Antibody Fv against ribosomal protein uS17: design notes

The target is the small ribosomal subunit protein uS17, a component of the ribosome's small subunit; the sequence used may be one domain of it. The binder is an antibody Fv, one heavy and one light variable domain. Structures and outcomes alike are computed, not measured: each effect is a structure prediction model's view of the interface, and no experiment has confirmed any of them.

Target sequence: MRAVVVGNEVIEPPQKEDCGDKKCPFHGDVTVRGQLMVGRVVSDRMQRTVVVAREAARYVPKYKRYMRVTYKIHAHNPPCVNAHAGDVVLLGETRKLAKTVNFVVLKVIKKAKEGEQ

Starting design, heavy then light: VH: EVQLQESGPSLVKPSQTLSLTCSVTGDSITSGYWSWIRKFPGNKLEYMGYIYSPTRIEYHPSLKSRISITRDTSKNQYYLQLNSVTTEDTATYYCARQYFDYWGQGTSVTVSS VL: DIVLTQSPATLSVTPGDSVSLSCRASQSVLAILHWYQQKSHESPRLLIKYAYELQSGIPSRFSGSGSGTDFTLSINSVETEDFGMYFCQQSRASPITFGGGTKLEIK

A model of the two together, with the target as the first chain:
Amino acid sequence: MRAVVVGNEVIEPPQKEDCGDKKCPFHGDVTVRGQLMVGRVVSDRMQRTVVVAREAARYVPKYKRYMRVTYKIHAHNPPCVNAHAGDVVLLGETRKLAKTVNFVVLKVIKKAKEGEQ
Amino acid sequence: EVQLQESGPSLVKPSQTLSLTCSVTGDSITSGYWSWIRKFPGNKLEYMGYIYSPTRIEYHPSLKSRISITRDTSKNQYYLQLNSVTTEDTATYYCARQYFDYWGQGTSVTVSS
Amino acid sequence: DIVLTQSPATLSVTPGDSVSLSCRASQSVLAILHWYQQKSHESPRLLIKYAYELQSGIPSRFSGSGSGTDFTLSINSVETEDFGMYFCQQSRASPITFGGGTKLEIK
């Protein structure tokens, strides 16, 4: 297993034990490259995949102003990270891991409220 | 656990080169980012730069022309050189592991004639 | 460079008070903002990573919040060992920068 080094960040593996996931950036064959993202998990219903929402501003030239938009990203969710709906997560850009998946969850930076176990 | 210790001169004359050593125990300097940070009189912190590998080094733009960060993996040490110092470089210098979860104790450096 | 502006510069409180320290970034740092404590004659100590993540060994009275440009470090029921300097630091963009600090002192 190994730490993920990307940009200015070094992210340690969440566990020493091999999680058995070949798409895991810590224990598997996946390299994290380039872009980092932060967002909130809005769906964890799929196996080892989460949907993460983030907001961005998009300039609309016709109205000469920015509009707030919500983007959804499908990200691989390694079992050693095991993010759940409501969590705020750090994502790293990867190669295409599945048809719509080119990000992986690196870290849960804020867990959903304690009453939501 | 991981320990970092700065060493070097406490007094340097203007226009000379400041050279500091960070000695690391409990972790390998080939794993992760290893940084230099300084604290000026008045409690202002400045991130000076890091070394990850001989080809992956980052310097603060204001220092780029006169700073050098290097390492010796056989001694598990990394180094700071700051050329052409002035009294404005008077500060406490820290080495730190990137995560900034482990810092050295700091070494006070005064630049004066 | 991303400028981090901390306010207030000094905060005088009585032990037992709850306080909030502000850090504002000149442009978005997402949640890649960290908080440090530095007591007199000591090295900085990491309190919180990624705006929210309380580090091991740090009391639960410390918490962090915010994203984008506005961040807060909260201390519920300040204890005597909490007095000192507090710094925010971003690593979203190069160069890495620190805020100017907030001094937490006893009234």
């Amino acid at each position: 297993m190994r730490a993920v080094v990307v940009g200015n960040e070094v992210i340690e593996p969440p566990q020493k034990e091999d999680c058995g996931d070949k798409k895991c950036p810590f224990h598997g064959d996946v390299t994290v490259r380039g872009q980092l993202m932060v967002g909130r998990v809005v769906s964890d219903r799929m196996q080892r995949t989460v949907v993460v929402a983030r907001e961005a501003a998009r300039y609309v030239p016709k109205y000469k102003r920015y509009m707030r938009v919500t983007y959804k990203i499908h990200a691989h969710n390694p079992p050693c990270v095991n993010a759940h709906a409501g969590d705020v997560v750090l994502l790293g850009e990867t190669r295409k891991l599945a048809k719509t998946v080119n990000f992986v969850v690196l870290k849960v930076i804020k867990k959903a409220k304690e009453g939501e176990q | 656990e991981v320990q970092l210790q700065e060493s070097g001169p406490s007094l340097v004359k203007p226009s000379q080169t400041l050279s500091l050593t960070c000695s690391v125990t409990g972790d390998s300097i080939t794993s992760g980012y290893w940084s230099w940070i300084r604290k000026f009189p008045g409690n202002k912190l400045e991130y000076m730069g890091y070394i990850y590998s001989p080809t992956r080094i980052e310097y603060h733009p204001s220092l780029k022309s006169r700073i050098s960060i290097t390492r010796d993996t056989s001694k598990n040490q990394y180094y700071l050189q700051l050329n052409s110092v002035t009294t404005e470089d008077t500060a406490t210098y820290y080495c730190a592991r990137q995560y900034f979860d482990y810092w050295g104790q700091g070494t006070s450096v005064t630049v004066s004639s | 460079d991303i400028v981090l502006t901390q306010s207030p510069a000094t905060l005088s409180v009585t032990p037992g008070d709850s306080v909030s320290l502000s850090c504002r970034a000149s442009q978005s740092v997402l949640a890649i903002l960290h908080w440090y404590q530095q007591k007199s004659h000591e090295s900085p100590r990491l309190l919180i990573k990624y705006a929210y993540e309380l580090q091991s060994g740090i009391p639960s009275r410390f918490s962090g919040s915010g994203s984008g440009t506005d961040f807060t470090l909260s201390i519920n029921s300040v204890e005597t060992e909490d007095f000192g300097m507090y710094f925010c630091q971003q690593s979203r963009a190069s160069p890495i920068t620190f805020g100017g600090g907030t001094k937490l002192e006893i009234k």

Numbering runs sequentially along each chain, not by an antibody scheme. Binder residues are marked heavy or light; the rest belong to the target.

In the starting model, the heavy chain covers the target strand around Val5 to Ile11. Heavy Tyr33 packs against Val5 and Val10 and hydrogen-bonds to the backbone of Gly7, heavy Tyr52 leans on Val5, and heavy Gln98 and Tyr99 bond to the backbone of Asn8, Val10 and Ile11. The light chain spans more ground. Light Leu30, Ala31 and Ile32 lie along Leu36 and Val38, light Tyr50 reaches Glu9, Leu90, Lys107 and Ile109, light Glu53 pairs with Lys107, and light Ser91, Ser94 and Ile96 gather around Asn8. This design is the first incumbent, and each new design is built on whichever incumbent stands at the time.

1. The first design carries light L30N and light Y50K. Light Leu30 packs on target Val38; light Tyr50 hydrogen-bonds to Glu9 and rests on Glu9, Leu90, Lys107 and Ile109. From what the model says, the pair likely diminishes binding by a large margin, so the incumbent stays. The model cannot settle on a placement for the changed complex, so there are no new contacts to read. One plausible reason is that lysine gives up the aromatic ring and brings a positive charge towards Lys107.

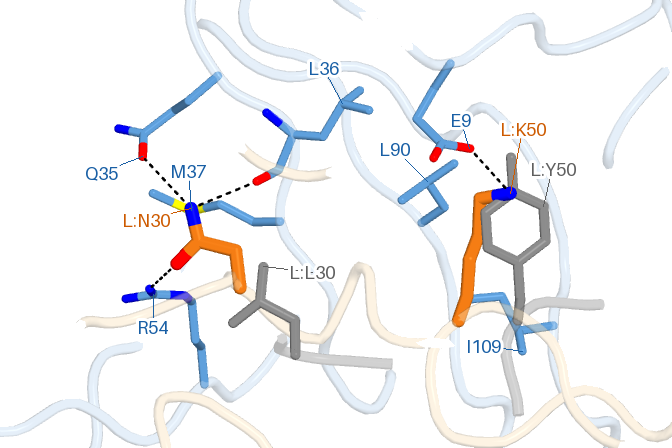
Light Y50K and light L30N near target Glu9, Val38's neighbour Met37, Leu90 and Ile109, with the old side chains gray, the new ones orange and the target's residues blue. Throughout, dashed lines are the polar contacts of just the one model drawn; only those that persist from model to model count as bonds in the text.

2. Next come heavy Y99W and light S91A. Heavy Tyr99 packs on target Val10 and bonds to the backbone of Val10 and Ile11; light Ser91 bonds to Asn8 through its own backbone and to Glu9 through its side chain. The double variant's binding to the target is predicted to underperform the incumbent, which is kept. Heavy Trp99 packs on Asn8, Glu9 and Val10 but keeps only the Val10 backbone bond. Light Ala91 still meets Asn8 backbone to backbone, and light Ala93 adds a backbone bond there. The loss may come partly from alanine, which has no hydroxyl to offer Glu9.

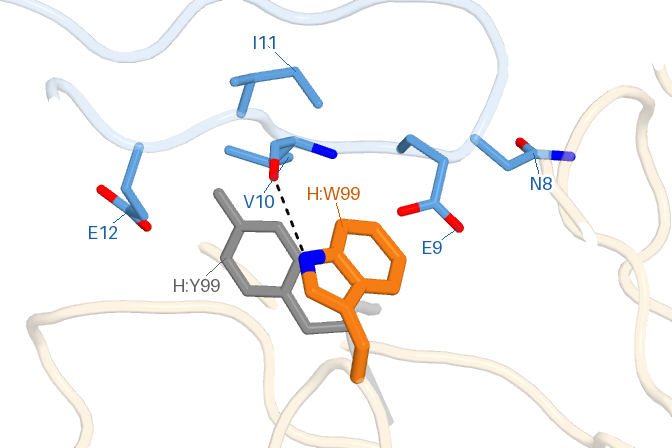
Heavy Y99W beside target Asn8, Glu9, Val10 and Ile11.

3. This design combines heavy G32N and heavy Y33L. Heavy Gly32 only grazes target Val10, while heavy Tyr33 packs on Val5 and Val10 and bonds to the Gly7 backbone. G32N with Y33L in the heavy chain, when compared with the incumbent, is modelled to produce tighter binding, and the design becomes the new incumbent. Heavy Leu33 keeps Val10 but drops Val5 and Gly7, and heavy Asn32 sits loosely near Val10 and Glu12. The side chain of heavy Arg56 now bonds to the Gly7 backbone, which may make up for the lost tyrosine hydroxyl.

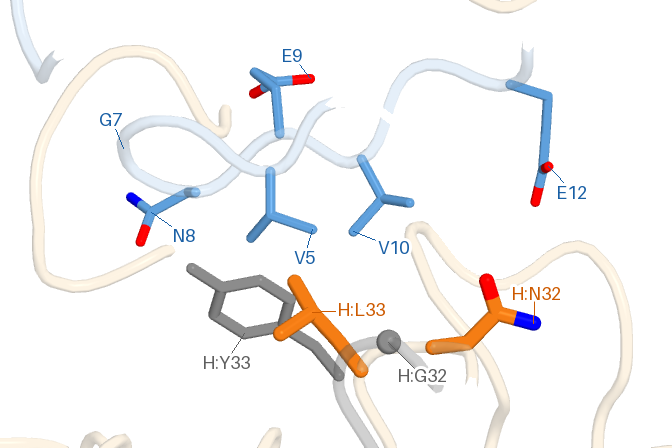
Heavy Y33L and heavy G32N over target Val5, Gly7, Val10 and Glu12.

4. Heavy Y99W returns, now with light A31R. In this incumbent, heavy Tyr99 packs on target Glu9, and light Ala31 packs on Val38. From what the model says, the two substitutions likely diminish binding badly, and the incumbent holds. Yet the listed contacts look no poorer: heavy Trp99 packs on Val10 and bonds to its backbone, and light Arg31 lies against Val38 and Val88. Contacts alone do not explain the drop; a long charged side chain set against two valines is one possible cost.

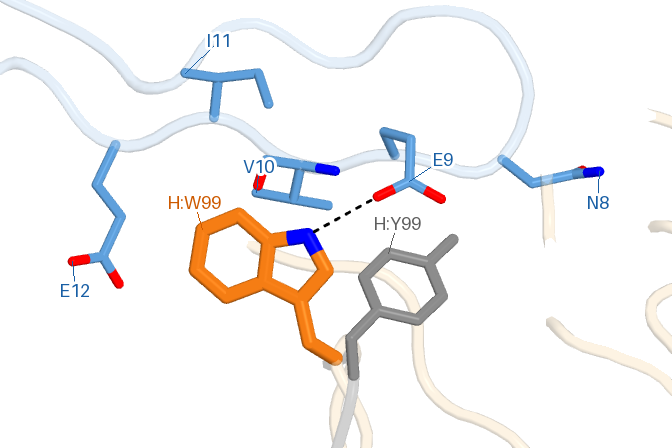
Heavy Y99W, modelled in the second incumbent, near target Glu9, Val10 and Ile11.

5. Heavy Y99I is paired with light I96V. Heavy Tyr99 packs on target Glu9 and light Ile96 on Asn8. The variant's binding to the target is expected to parallel the incumbent's, and the incumbent is retained. Heavy Ile99 still packs on Glu9 and light Val96 still packs on Asn8. Light Val96 is only slightly smaller than isoleucine and just as nonpolar, which fits the flat result.

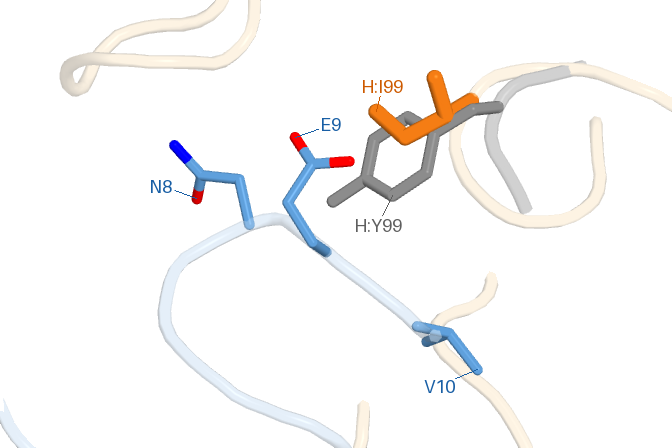
Heavy Y99I against target Asn8, Glu9 and Val10.

6. Here heavy L33I joins heavy Y52K. Heavy Leu33 packs on target Val10 and heavy Tyr52 on Val5. The pair in the binder, when compared with the incumbent, is predicted to produce looser binding, so nothing is carried forward. Heavy Ile33 touches Asn8 as well as Val10, and heavy Lys52 still lies on Val5, but heavy Arg56 loses its bond to the Gly7 backbone. That loss may matter, as may a charged lysine resting on a valine.

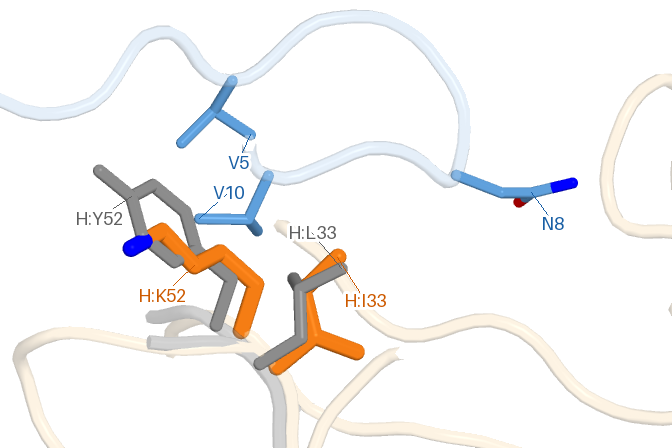
Heavy L33I and heavy Y52K at target Val5, Asn8 and Val10.

7. Heavy L33F is tried with heavy Y52T, starting from the same contacts: heavy Leu33 on target Val10, heavy Tyr52 on Val5. From what the model says, this combination likely diminishes binding, and the incumbent stays. Heavy Phe33 spreads over Val5, Asn8 and Val10, while heavy Thr52 has no steady contact and light Tyr50 comes away from Leu90. Threonine is probably too small to replace the tyrosine on Val5, though the model does not say which substitution costs more.

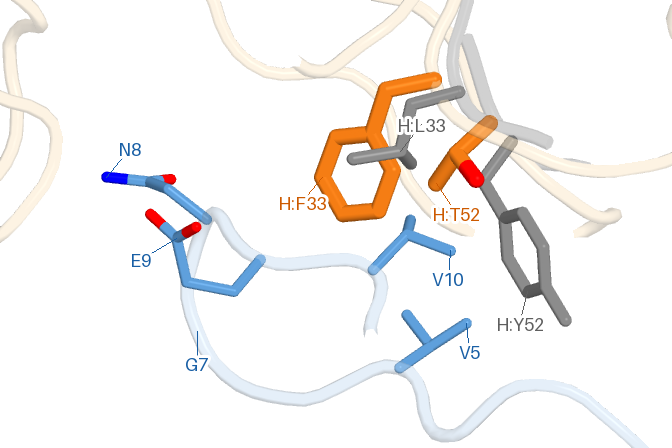
Heavy L33F and heavy Y52T near target Val5, Asn8 and Val10.

8. Light Y50W and light A93L change the light chain only. Light Tyr50 bonds to target Glu9 and packs on Glu9, Leu90, Lys107 and Ile109; light Ala93 merely brushes Asn8. The variant's computed binding to the target parallels the incumbent's, so the incumbent is unchanged. Light Trp50 packs on Glu9, Ile11, Leu90 and Lys107 without the Glu9 bond, which light His34 now supplies. Light Leu93 still only brushes Asn8, and light Ser91 loses its backbone bond there. Keeping a large aromatic ring at light 50 may be what holds the balance.

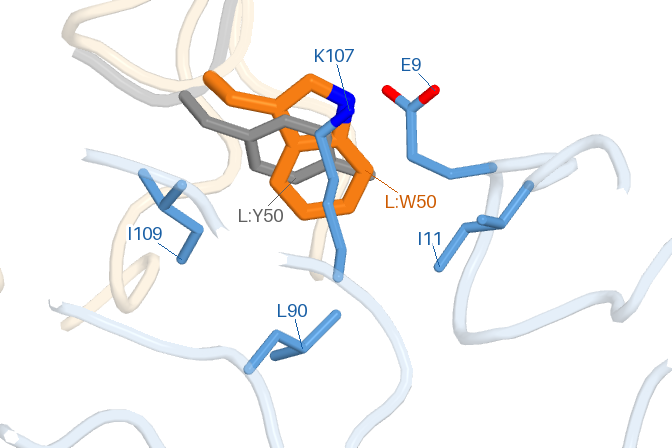
Light Y50W among target Glu9, Ile11, Leu90, Lys107 and Ile109.

9. Heavy N32K is combined with heavy Y52V. Heavy Asn32 has only loose contact with target Val10 and Glu12, and heavy Tyr52 packs on Val5. The two substitutions, when compared with the incumbent, are modelled to produce equivalent binding, and the incumbent remains. Heavy Lys32 forms a salt bridge with Glu12, heavy Gln98 bonds to the Val10 backbone, heavy Val52 finds no steady contact, and light Tyr50 leaves Leu90. The new charge pair may offset what is lost around Val5.

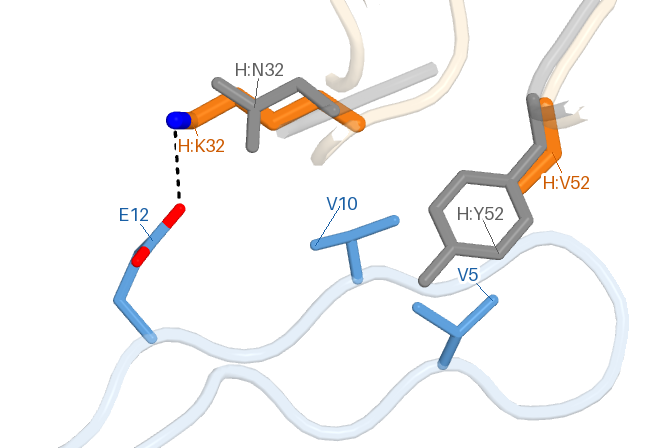
Heavy N32K and heavy Y52V near target Val5, Val10 and Glu12.

10. Heavy L33F appears again, this time with light S94R. Heavy Leu33 packs on target Val10, and light Ser94 hydrogen-bonds to Asn8. From what the model says, the pair likely diminishes binding, and the incumbent is kept. Heavy Phe33 reaches both Val5 and Val10, but light Arg94 makes only passing contact with Gly7 and Asn8. The small polar serine seems to suit Asn8 better than the long arginine, although phenylalanine may share the blame.

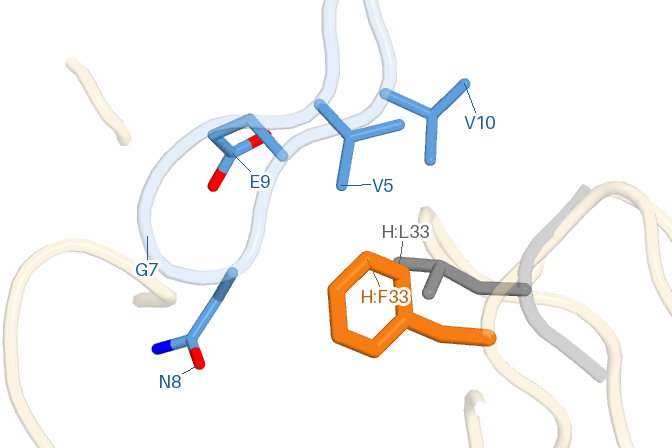
Heavy L33F packed near target Val5 and Val10.

11. Heavy Y99P and light L30Q come together. Heavy Tyr99 packs on target Glu9, and light Leu30 on Met37 and Val38. The variant's binding to the target is predicted to outperform the incumbent's, and it takes over as incumbent. Heavy Pro99 makes no steady contact. Light Gln30 still packs on Val38 and its side chain also bonds to the Val38 backbone, while heavy Leu33 picks up Val5. Glutamine's polar end probably helps by meeting exposed backbone that leucine cannot bond to.

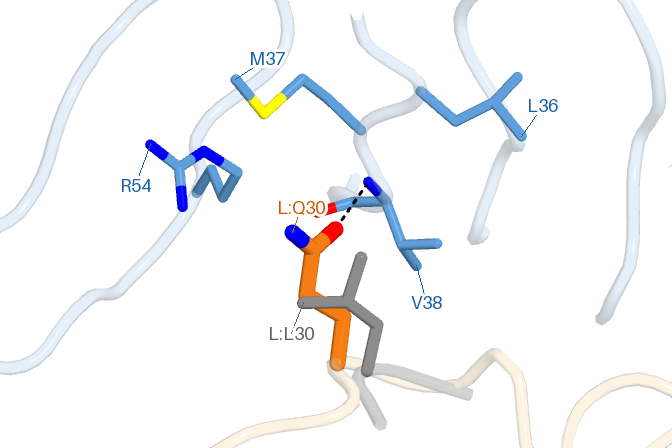
Light L30Q along target Leu36, Met37 and Val38, with Arg54 nearby.

12. Heavy F100P and light R92Q both alter residues with little role at the interface: heavy Phe100 has no steady contact, and light Arg92 just grazes target Leu36. Together in the binder, when compared with the incumbent, they are expected to produce tighter binding, and the design becomes the incumbent. The new side chains touch no more than the old ones. The gains lie elsewhere: heavy Tyr50 bonds to Asn8, heavy Gln98 to the Asn8 backbone, and light Gln30 to the Leu36 backbone. Why these swaps bring them about is not clear from the contacts.

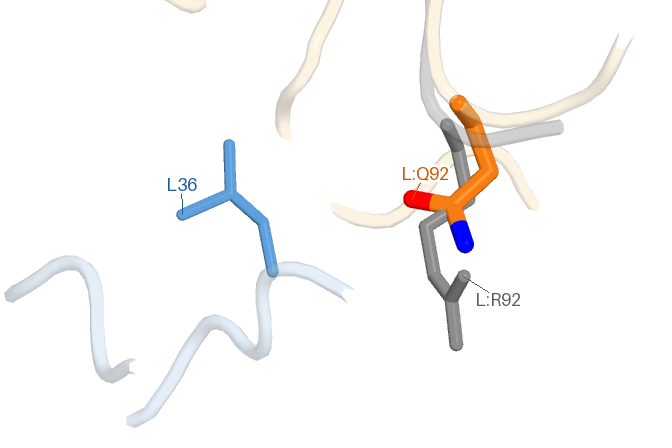
Light R92Q at the edge of target Leu36.

13. Heavy R56E and light S91D each introduce a negative charge. Heavy Arg56 bonds to the backbone of target Gly7; light Ser91 bonds to Asn8 through its backbone and to Glu9 through its side chain. From what the model says, the pair likely diminishes binding severely, and the incumbent stands. No trustworthy placement emerges, so new contacts cannot be described. An aspartate next to Glu9 would set two negative charges against each other, a likely part of the trouble.

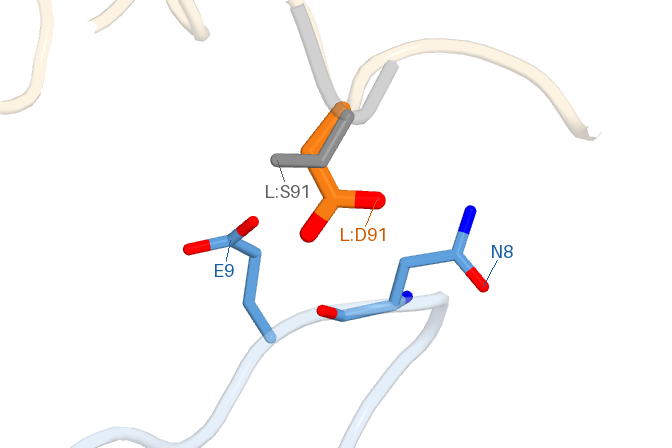
Light S91D, laid onto the earlier design's pose, beside target Asn8 and Glu9.

14. Light S91D is tried again, with light I96W. Light Ser91 has the same bonds to target Asn8 and Glu9, and light Ile96 packs on Asn8. The variant's binding to the target is predicted to underperform the incumbent's by a wide margin, and the incumbent stays. Light Asp91 bonds to and packs on Asn8 but no longer engages Glu9, which forms a salt bridge with light Lys49 instead. Light Trp96 stays on Asn8, while the bonds from heavy Tyr50 to Asn8 and heavy Arg56 to Gly7 disappear. Repulsion between aspartate and Glu9 again fits, though the bulk of tryptophan may contribute.

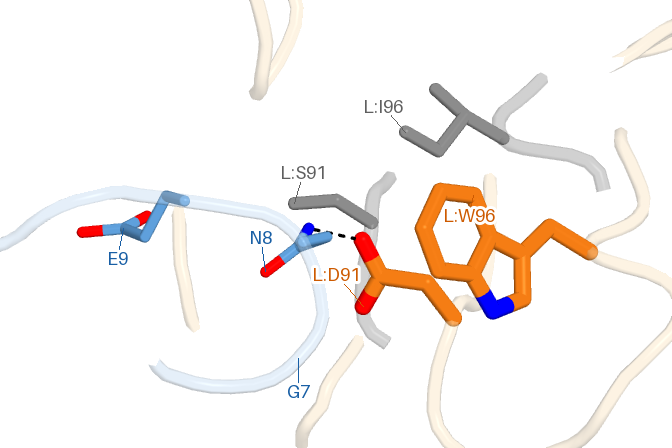
Light S91D and light I96W around target Gly7, Asn8 and Glu9.

15. Light Q30G and light Y50R alter two well-connected positions. Light Gln30 bonds to the backbone of target Leu36 and Val38 and to Arg54, and packs on Met37 and Val38; light Tyr50 bonds to Glu9 and packs on Glu9, Ile11, Leu90, Lys107 and Ile109. The pair, when compared with the incumbent, is modelled to produce looser binding, so the incumbent is kept. Light Arg50 gains a salt bridge with Glu9 and a bond to the Val10 backbone, and keeps Leu90 and Ile109. Light Gly30 barely meets Val38. With no side chain, glycine cannot replace what glutamine did, and the new salt bridge apparently does not compensate.

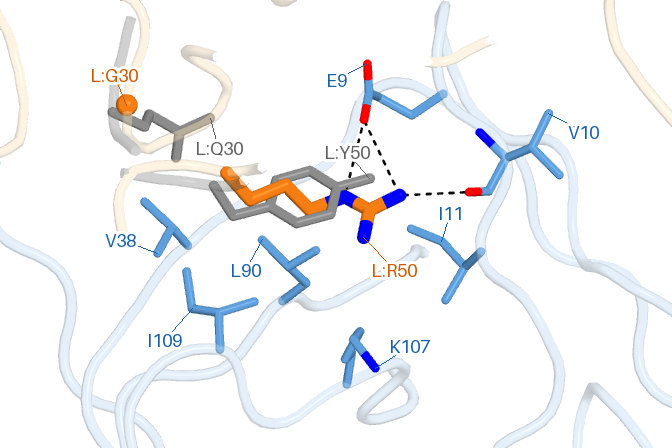
Light Y50R and light Q30G near target Glu9, Val10, Val38, Leu90 and Ile109.

16. Heavy Y50V and light Y52S each remove a tyrosine. Heavy Tyr50 hydrogen-bonds to target Asn8, and light Tyr52 packs on Ile109 and Lys110. From what the model says, the two likely diminish binding greatly, and the incumbent holds. Heavy Val50 has no steady contact and light Ser52 only skims Ile109 and Lys110. Heavy Asn32, Leu33 and Arg56 also lose contacts with Val10, Asn8 and Gly7. Both replacements are smaller and lack the aromatic ring, which probably leaves gaps on both sides of the interface.

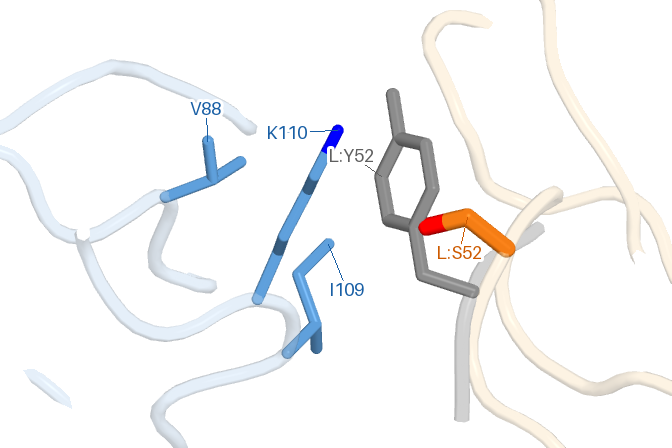
Light Y52S by target Val88, Ile109 and Lys110.

17. Heavy Q98S is joined by light I32Y. Heavy Gln98 bonds to the backbone of target Asn8, and light Ile32 packs on Glu9 and Leu36. The variant's binding to the target is expected to fall far short of the incumbent's, which stays in place. Heavy Ser98 has only faint contact with Asn8 and Val10. Light Tyr32 packs on Glu9, Val38 and Leu90, but light Gln30 loses its Leu36 bond and its packing on Met37 and Val38. The larger tyrosine may crowd glutamine out, and serine is probably too short to do the work of Gln98.

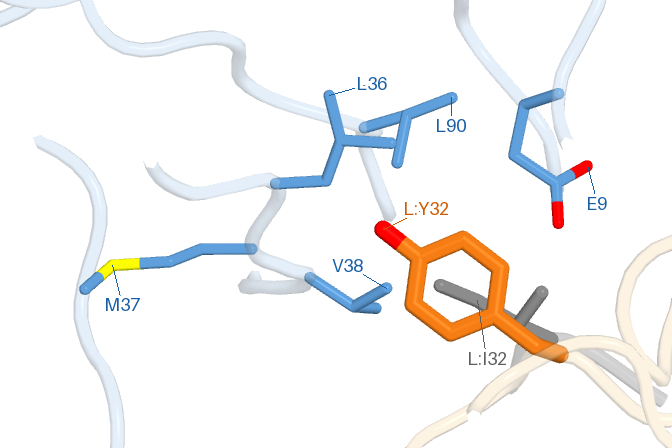
Light I32Y among target Glu9, Leu36, Val38 and Leu90.

18. Heavy S31R and heavy T55R add two positive charges at positions with no steady contact with the target. Together in the binder, when compared with the incumbent, they are predicted to produce equivalent binding, and the incumbent is unchanged. Neither arginine finds a steady partner on the target, which fits the lack of effect.

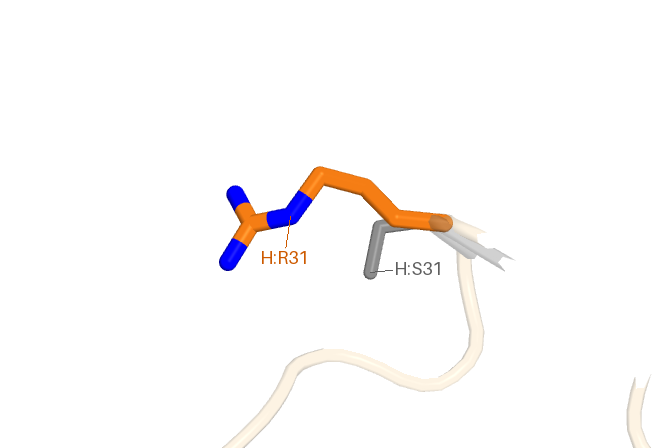
Heavy S31R, with no target residue close enough to be drawn.

The best design overall is therefore the one from paragraph 12. It carries heavy G32N, Y33L, Y99P and F100P with light L30Q and R92Q, and is predicted to bind far better than the starting design.

Final design, heavy then light: VH: EVQLQESGPSLVKPSQTLSLTCSVTGDSITSNLWSWIRKFPGNKLEYMGYIYSPTRIEYHPSLKSRISITRDTSKNQYYLQLNSVTTEDTATYYCARQPPDYWGQGTSVTVSS VL: DIVLTQSPATLSVTPGDSVSLSCRASQSVQAILHWYQQKSHESPRLLIKYAYELQSGIPSRFSGSGSGTDFTLSINSVETEDFGMYFCQQSQASPITFGGGTKLEIK

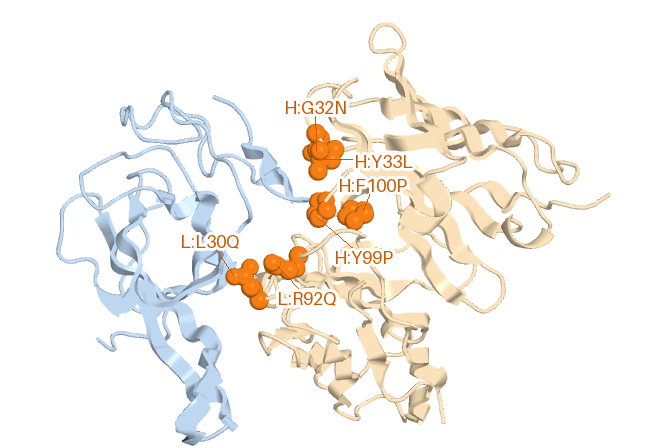
The whole final complex, target pale blue and binder pale orange, with the side chains that differ from the start shown as orange spheres.

What this target wants from a binder, as far as the predictions go, is a light chain that fits closely around Glu9 and along Leu36 to Val38, and a heavy chain that follows the strand from Val5 to Val10. Most substitutions were tried in pairs, so most of these lessons are shared between two positions.

At light 50, the predictions favor a large aromatic residue: tryptophan holds level with tyrosine, while lysine and arginine both appear in weaker designs. Light 91 favors serine, small and able to bond to Glu9; alanine appears in a weaker design and aspartate in two much weaker ones, so negative charge beside Glu9 is best avoided. Light 30 favors glutamine, which can both pack and bond to the backbone, over glycine, and probably over leucine. Light Ala31 and Ile32 are best left alone, since arginine and tyrosine there accompany large losses. Light Tyr52 and heavy Tyr50 also look worth keeping, though they were only changed together.

On the heavy chain, leucine at 33 is favored over isoleucine or phenylalanine, even though both of those gain contacts. Heavy Gln98 and Arg56 reach the strand's backbone and are sensible to preserve. Heavy 99 does not need a large aromatic: tryptophan appears in two weaker designs, isoleucine is neutral, and proline is part of an improvement. Heavy 52 is less clear, as valine is tolerated alongside a new salt bridge to Glu12, while lysine and threonine sit in weaker designs. More contacts do not reliably mean a better prediction here; keeping the established ones together matters more.